Redesigning a nanobody against RimP

The target is ribosome maturation factor RimP from Thermoproteaceae.

Target sequence: MLLGLCLTRSILDYRPVAFLKSWGPYAKLTAVSGRSMYVRVLEGPCVGVSREVALSLYPYYGWGRMEIEAEFGVEPANPPKAVRAVMRVPFGISEAVVRRQLEGFPLYEGSVALEYLEHVEFGEVVHVEPHPGAVLVHETRLRLVEIPVEDDAVVFRIG

Starting nanobody, numbered sequentially along the chain: QVQLVESGGRLVQTGGSLRLSCAASGDTSNIAANGWFRQAPGKEREFVAAIDWTGVLTYYADSVAGRFTISRDNAKNTVALQMNSLKPEDTAIYYCAARVQRRHFTFTDYWGQGTQVTVSS

Backbone model:
Amino acid sequence: MLLGLCLTRSILDYRPVAFLKSWGPYAKLTAVSGRSMYVRVLEGPCVGVSREVALSLYPYYGWGRMEIEAEFGVEPANPPKAVRAVMRVPFGISEAVVRRQLEGFPLYEGSVALEYLEHVEFGEVVHVEPHPGAVLVHETRLRLVEIPVEDDAVVFRIG
Amino acid sequence: QVQLVESGGRLVQTGGSLRLSCAASGDTSNIAANGWFRQAPGKEREFVAAIDWTGVLTYYADSVAGRFTISRDNAKNTVALQMNSLKPEDTAIYYCAARVQRRHFTFTDYWGQGTQVTVSS
Repeated sequence: MLLGLCLTRSILDYRPVAFLKSWGPYAKLTAVSGRSMYVRVLEGPCVGVSREVALSLYPYYGWGRMEIEAEFGVEPANPPKAVRAVMRVPFGISEAVVRRQLEGFPLYEGSVALEYLEHVEFGEVVHVEPHPGAVLVHETRLRLVEIPVEDDAVVFRIG
Repeated sequence: QVQLVESGGRLVQTGGSLRLSCAASGDTSNIAANGWFRQAPGKEREFVAAIDWTGVLTYYADSVAGRFTISRDNAKNTVALQMNSLKPEDTAIYYCAARVQRRHFTFTDYWGQGTQVTVSS
């Protein structure tokens, strides 16, 4: 399936989301490389993938003046429920705020965007059980470690 | 910081072939993609080719597709551009690029100093 970028101008641009009419509530997207990820399927302003999905599967996005349009394998998926997750979050962000924003989304280790006080702040998913791509649910045992207001907040991981 | 050093640029005849190389050093662990750009006199820098960190995904400008091949050697931290069927229009300074992931959706692009390729009639 040929998919391009679908920008919402919301926090969803920073989530593992595909905007499709079917396949949901979750799908597995596979790039030509064979790299794959679980995404949440939502309705959006267009048919396509979020910026997070585009850059996760095609990291040279934005070079060559053209928006990425790429071939994706798309199949329905049932990602596991996360048993446990450890996150580093900016100071002042509570577990309730994290759950309100991230429940129902697959979790991937590395940087994670959160809305707080009219801004996008960045935390880090440190660990996800049973594996990356597991969905945060009410039953997930979530451990939060606060990040100081300063700039040591993130460890980027690709993949 | 990532440092990039290009090599292999020289004068070649139309229809000839040339291989450029780019060596990366410094903090290379978060390189997400590598690429080549070029700048001809009086023109803006333009995209030529890209490759992802796995070496499997490639992307080419239309003007070079089918003639140029980008590749990488992960063991040596090098990226190459094989240029075949060269034309005078390919005359430019060629720049190696590395895209380093710093944060979620935050990238910094690093550039080499360039290597001159001149294609004579």

Every structure and binding outcome here comes from prediction rather than measurement.

1. Q: What does Tyr59Lys+His104Trp do to the starting nanobody? A: The pair is predicted to strengthen binding and becomes the running best. In CDR3, His104 lay against target Ser111 and Phe122. With a shift in pose, Trp104 spreads across target Met37, Ser56, Tyr108 and Glu109, and its backbone hydrogen-bonds to that of Ser111. In CDR2, Lys59 rests on target Tyr60, as the tyrosine did. The broad indole ring plausibly suits its new patch, though neither substitution is tested alone.

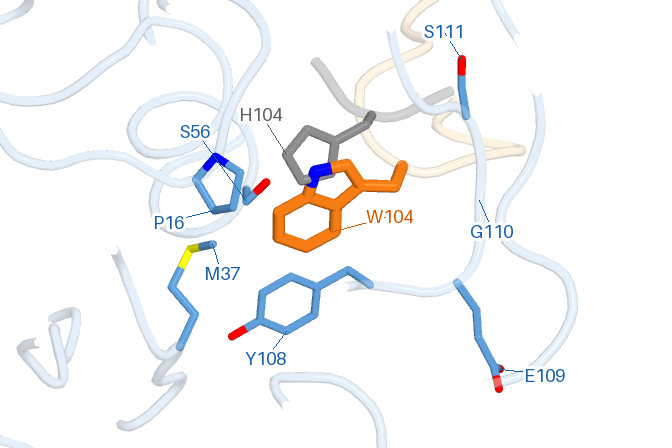
His104Trp near target Met37, Tyr108 and Ser111, with the old binder overlaid on the new pose, the old side chain gray, the new one orange and target residues blue. Each close-up shows one of several predicted models, with close polar atoms joined by dashes; the text goes by what most predictions agree on, which may be fewer bonds.

2. Q: How does Ala32Trp+Lys59Tyr+Trp104Tyr compare with the running best? A: This variant is predicted to bind more weakly. In CDR1, Trp32 keeps alanine's contact with target Pro59 and adds a hydrogen bond to the target's Leu55 backbone, while Tyr59 stays on target Tyr60. The pose moves, and Tyr104 leaves the tryptophan's patch for target Tyr14, Ser111, Val112, Ala113 and Phe122. Giving up that patch may cost more than the new contacts return.

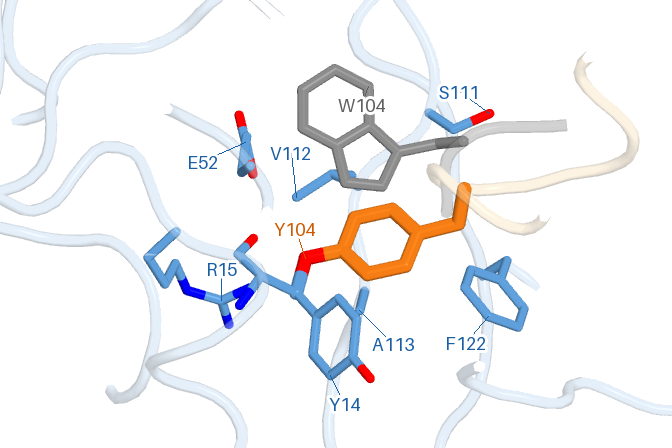
Trp104Tyr near target Tyr14, Ser111 and Phe122, with the old binder overlaid on the new pose.

3. Q: What happens with Ala32Glu+Asn34Asp+Thr54Val? A: Predicted binding is greatly reduced, and the nanobody cannot be placed reliably. Ala32 sat against target Pro59, while Asn34 in CDR1 only grazed target Trp63 and Thr54 in CDR2 grazed target Ser33. Two new carboxylates beside largely nonpolar rings could be costly, but there are no trustworthy new contacts to confirm that.

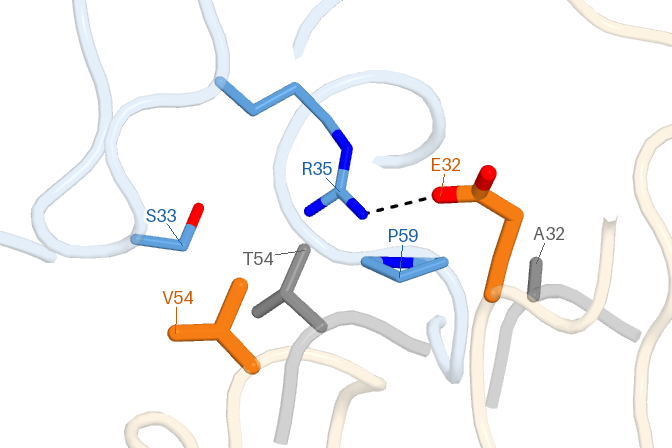
Ala32Glu and Thr54Val with target Ser33, Arg35 and Pro59.

4. Q: What comes of Asp52Glu+Val56Ile+Leu57Val in CDR2? A: The trio is predicted to boost binding and is carried forward as the running best. Asp52 had only skimmed the target, whereas the longer glutamate settles against target Ser33 and Pro59. Val57 retains leucine's contacts with target Val32, Ser33, Tyr58 and Tyr60, and Ile56 touches Ser33 more lightly than valine did. Binder Arg99 and Phe107 also reach target Phe156. A snugger loop may explain the gain, which belongs to the group.

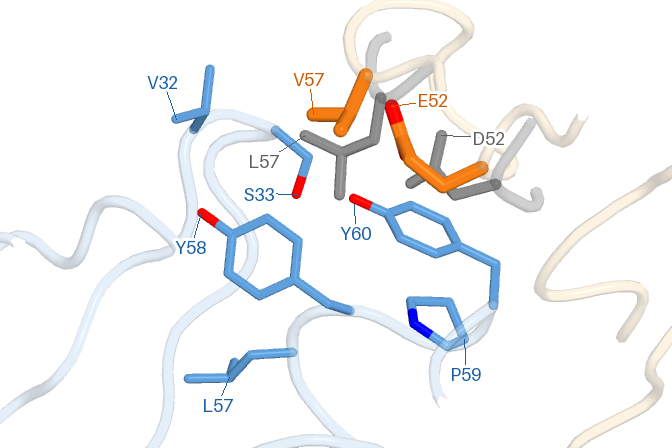
Leu57Val and Asp52Glu with target Val32, Ser33, Tyr58, Pro59 and Tyr60.

5. Q: Does Asn30Ser in CDR1 make a difference? A: Predicted binding is essentially unchanged, so the running best stays. Neither small polar side chain makes a lasting contact with the target. Binder Arg99 and Phe107 let go of target Phe156, which suggests that those contacts count for little.

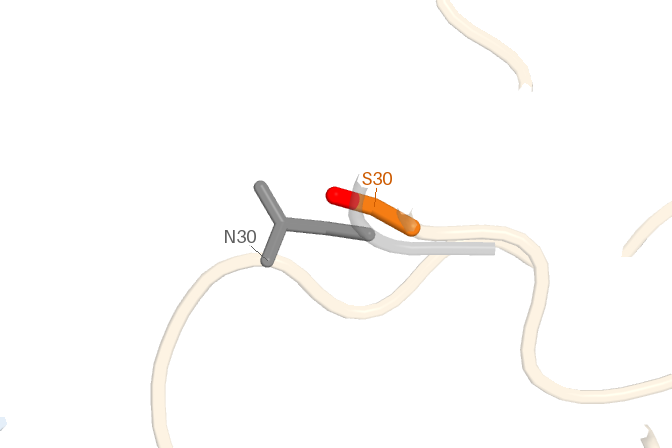
Asn30Ser, with no target residue near enough to draw.

6. Q: How does Glu52Pro+Ile56Val fare? A: It is predicted to weaken binding substantially. Pro52 meets target Tyr60 instead of Ser33 and Pro59, and Val56 leans on target Val32, which isoleucine only brushed. Farther off, binder Arg103 loses a hydrogen bond to the target's Val125 backbone. Valine already occupied position 56 in earlier designs, so the likelier cause is proline, which restricts the backbone and lacks glutamate's reach.

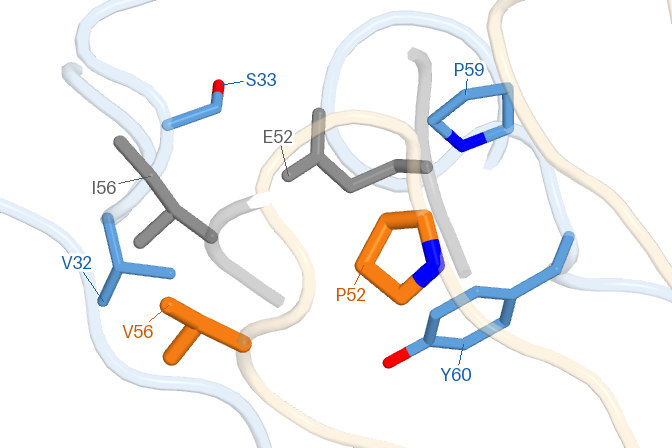
Glu52Pro and Ile56Val with target Val32, Ser33, Pro59 and Tyr60.

7. Q: What is the effect of Lys59Tyr+Phe105Lys? A: The variant is predicted to bind far more weakly. Tyr59 keeps lysine's contacts with target Tyr60 and Met66 and adds a hydrogen bond to the target's Arg65 backbone. In CDR3, Lys105 forms a salt bridge with target Glu52 and a hydrogen bond to the target's Ser111 backbone, but loses phenylalanine's hold on target Met37 and Tyr108, and the pose shifts. The new polar bonds apparently cannot replace the ring's nonpolar packing.

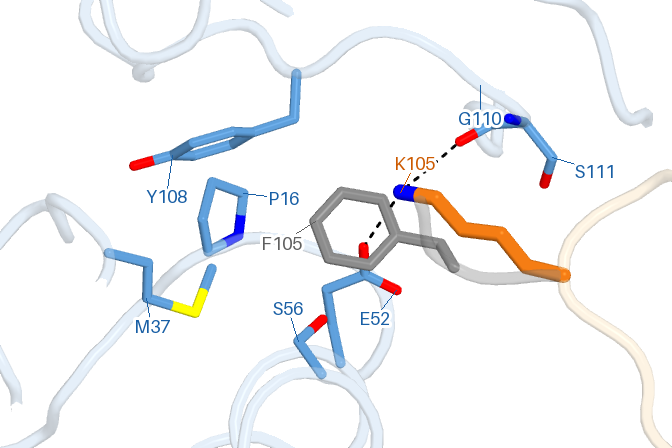
Phe105Lys with target Met37, Glu52, Tyr108 and Ser111.

8. Q: Where does Glu52Ser+Phe105Val+Thr106Ala lead? A: It is predicted to diminish binding sharply, and no dependable complex emerges. All three side chains shrink. Binder Glu52 had reached target Ser33 and Pro59, Phe105 had covered target Met37, Glu52, Tyr108 and Ser111, and Thr106 had touched target Val155. Trimming them together may leave too little surface to hold the nanobody in place.

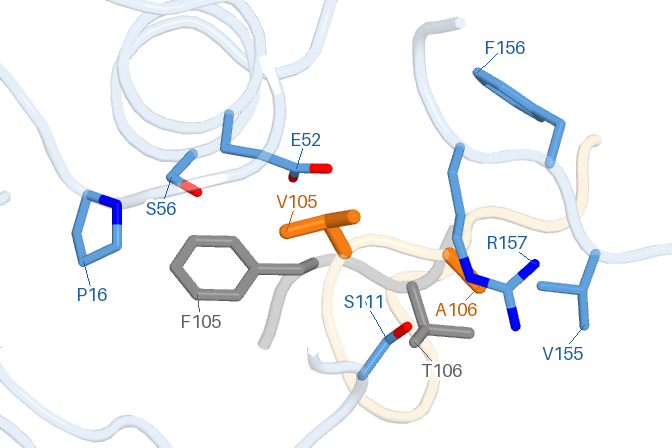
Phe105Val and Thr106Ala, overlaid on the earlier pose, near target Glu52, Ser111 and Val155.

9. Q: What about Ala33Ser+Asn34Ser+Phe107Leu? A: Predicted binding is much reduced, with the nanobody's position left uncertain. In CDR1, Ala33 nestled among target Pro59, Tyr60 and Trp63, and Asn34 lay at the edge of Trp63. In CDR3, Phe107 rested on target Leu55 and Phe156. A hydroxyl among those rings could be unfavorable, as could losing the phenyl group, and this variant cannot separate the two.

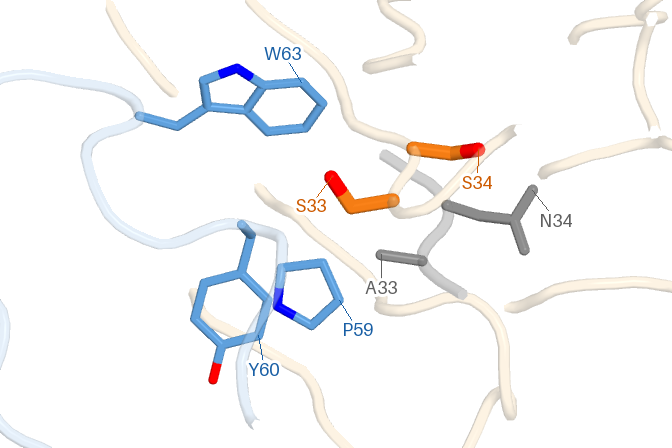
Ala33Ser and Asn34Ser with target Pro59, Tyr60 and Trp63.

10. Q: What does Ala32Tyr do on its own? A: It is predicted to weaken binding greatly. Tyrosine touches target Pro59 just as alanine did, gaining no new partner for its bulk. The losses appear in CDR3: the hydrogen bonds from Gln101 to target Arg35 and from Arg103 to the target's Val125 backbone disappear, and Trp104 leaves target Met37. Position 32 may therefore influence how the neighboring loop sits.

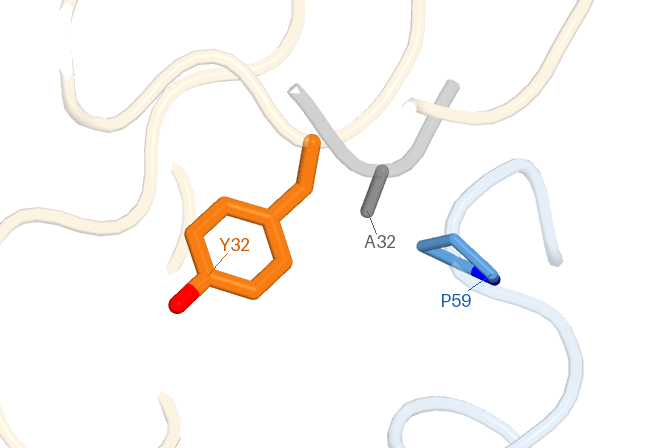
Ala32Tyr beside target Pro59.

11. Q: And Ala32Ser at the same position? A: This too is predicted to bind much more weakly. Serine still meets target Pro59, but the pose shifts and binder Gln101 and Arg103 lose the same hydrogen bonds. Since serine is small, bulk cannot be the whole story. The site seems to prefer a side chain that is both small and nonpolar, although the local contact does not explain so large a drop.

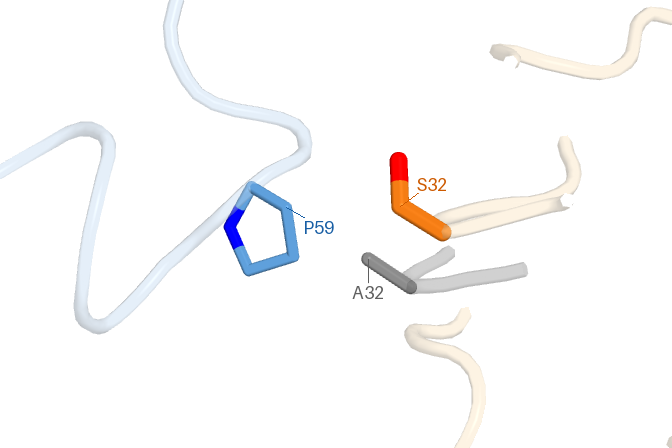
Ala32Ser beside target Pro59.

12. Q: How does the interface respond to Thr106Ser? A: Predicted binding is about the same, and the running best is retained. Removing threonine's methyl group ends its contact with target Val155. Binder Trp104 loses its backbone hydrogen bond with target Ser111, while Phe105 gains backbone bonds to target Glu109 and Ser111. That exchange may roughly balance out.

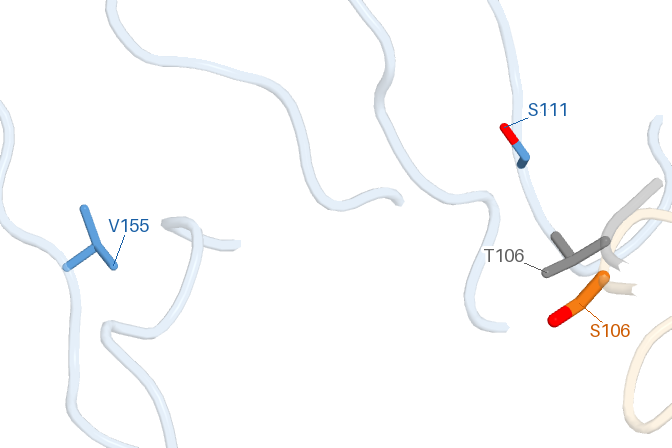
Thr106Ser with target Ser111 and Val155.

13. Q: What follows from Gly35Pro+Phe105Tyr+Thr108Ser? A: The combination is predicted to diminish binding severely and yields no credible binding arrangement. Gly35, at the end of CDR1, only skirted target Trp63, and Thr108 in CDR3 skirted target Val154 and Val155. Proline could distort the backbone, or a hydroxyl on residue 105 could fit poorly near target Met37 and Tyr108. Both remain guesses.

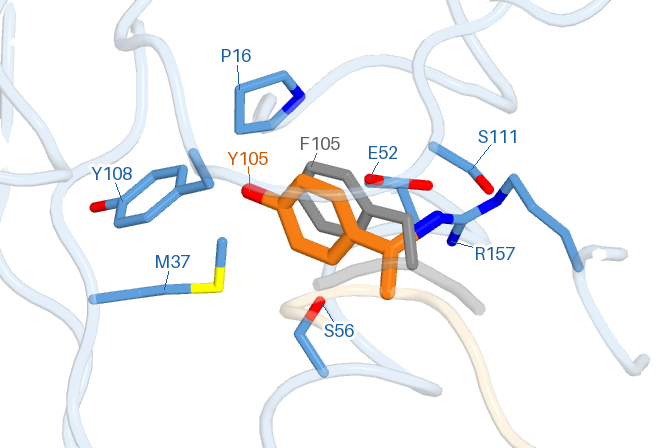
Phe105Tyr with target Met37, Glu52, Tyr108 and Ser111.

14. Q: What does Trp53Ser in CDR2 change? A: The variant is predicted to bind more tightly and takes over as the running best. Tryptophan made only glancing contact with target Arg35, and serine has no persistent partner. Binder Arg99 and Phe107 again release target Phe156. The contacts do not explain the gain, though shedding a bulky, little-used ring may let the loops settle better.

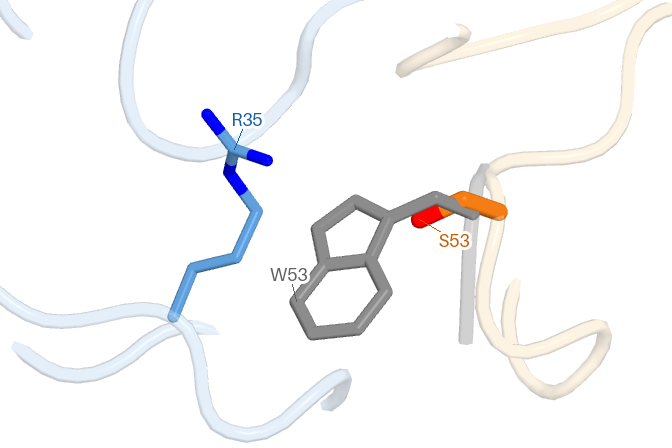
Trp53Ser near target Arg35.

15. Q: How does Arg103Ser in CDR3 turn out? A: Predicted binding is reduced. Arginine lay along target Glu109 and Gly110, formed a salt bridge with target Glu124 and hydrogen-bonded to the target's Val125 backbone. Serine merely brushes the stretch from Glu109 to Ser111, and binder Trp104 also loses its backbone bond with target Ser111. A long, positive side chain appears well matched to this acidic area.

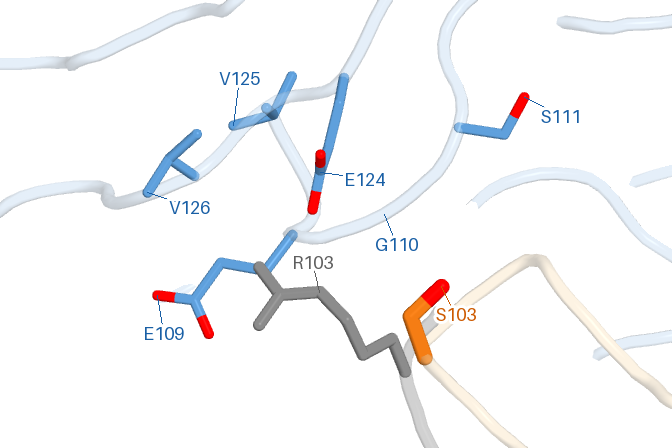
Arg103Ser with target Glu109, Gly110, Glu124 and Val125.

16. Q: What results from Ala32Leu+Ala33Val? A: The pair is predicted to weaken binding by a wide margin. Leu32 adds target Arg35 to alanine's contact with Pro59, and Val33 keeps target Pro59, Tyr60 and Trp63. However, binder Ala50 comes off target Tyr60, Val57 off target Tyr58 and Trp104 off target Glu109. The larger side chains, though nonpolar, may prop the surfaces apart.

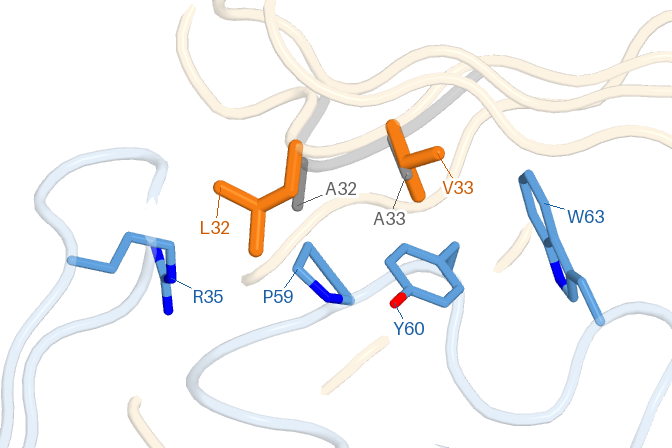
Ala32Leu and Ala33Val with target Arg35, Pro59, Tyr60 and Trp63.

17. Q: How does Glu52Asp+Trp104Gly compare? A: Predicted binding is heavily reduced. The shorter Asp52 only skims target Ser33 and Pro59. Gly104 still hydrogen-bonds to target Ser111 through its backbone, but has nothing to cover target Met37, Ser56, Tyr108 and Glu109. The pose shifts, and binder Arg103 loses its salt bridge to target Glu124. Lost packing and a floppier CDR3 probably both contribute.

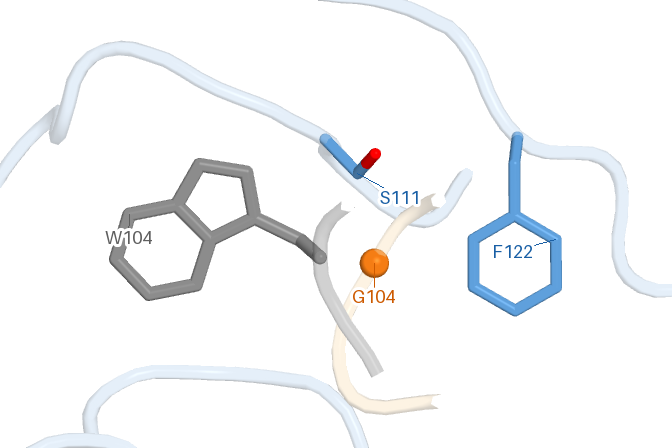
Trp104Gly near target Ser111 and Phe122, with the old binder overlaid on the new pose.

18. Q: What does Phe105Ile+Phe107Leu+Asp109Asn do in CDR3? A: It is predicted to diminish binding strongly. Ile105 touches target Glu52, Gly110 and Ser111 but misses Met37 and Tyr108, which phenylalanine reached. Leu107 preserves the contact with target Leu55. Asn109 loses aspartate's hydrogen bond to target Trp63 and hardly meets the ring. These conservative-looking substitutions may loosen two anchors at once.

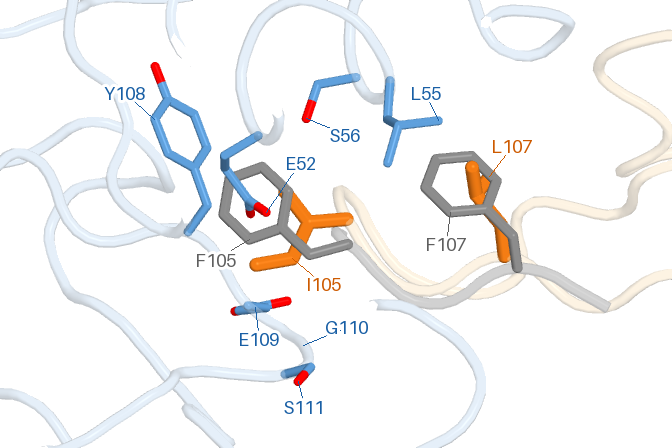
Phe105Ile and Phe107Leu with target Glu52, Leu55, Tyr108 and Ser111.

The best design overall is variant 14, which carries Asp52Glu+Trp53Ser+Val56Ile+Leu57Val+Tyr59Lys+His104Trp. It is predicted to bind far more tightly than the starting nanobody, with a confidently modelled interface.

Final sequence: QVQLVESGGRLVQTGGSLRLSCAASGDTSNIAANGWFRQAPGKEREFVAAIESTGIVTKYADSVAGRFTISRDNAKNTVALQMNSLKPEDTAIYYCAARVQRRWFTFTDYWGQGTQVTVSS

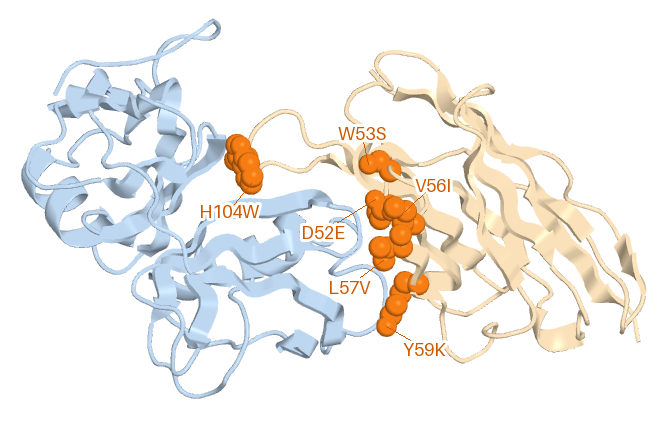
The final complex, with the target pale blue, the binder pale orange and side chains that differ from the start shown as orange spheres.

So what does RimP want from a binder? Around the target's Pro59, Tyr60 and Trp63, the predictions favor a close, mostly nonpolar fit, with alanine at binder positions 32 and 33. Framework Phe37 and Phe47, along with Ala50, Ala97 and Arg99, surround target Trp63, and Asp109 hydrogen-bonds to it, though most of these were never varied. In CDR2, the favored combination has Glu52 reaching target Ser33 and Pro59, with Val57 and Lys59 on target Tyr60 and a small serine at 53.

In CDR3, the predictions favor aromatic Trp104 and Phe105 over target Met37 and Tyr108, Phe107 on target Leu55, and a positive Arg103 facing target Glu124. Binder positions 30 and 106 tolerate serine.

The predictions argue against enlarging binder position 32 or making it polar, and against shortening Arg103. Variants that put proline at 35 or 52, or replace Trp104 or Phe105, also fare poorly, although each carries other substitutions too. Above all, a new hydrogen bond or salt bridge is no assurance of better predicted binding when it comes at the expense of the existing packing.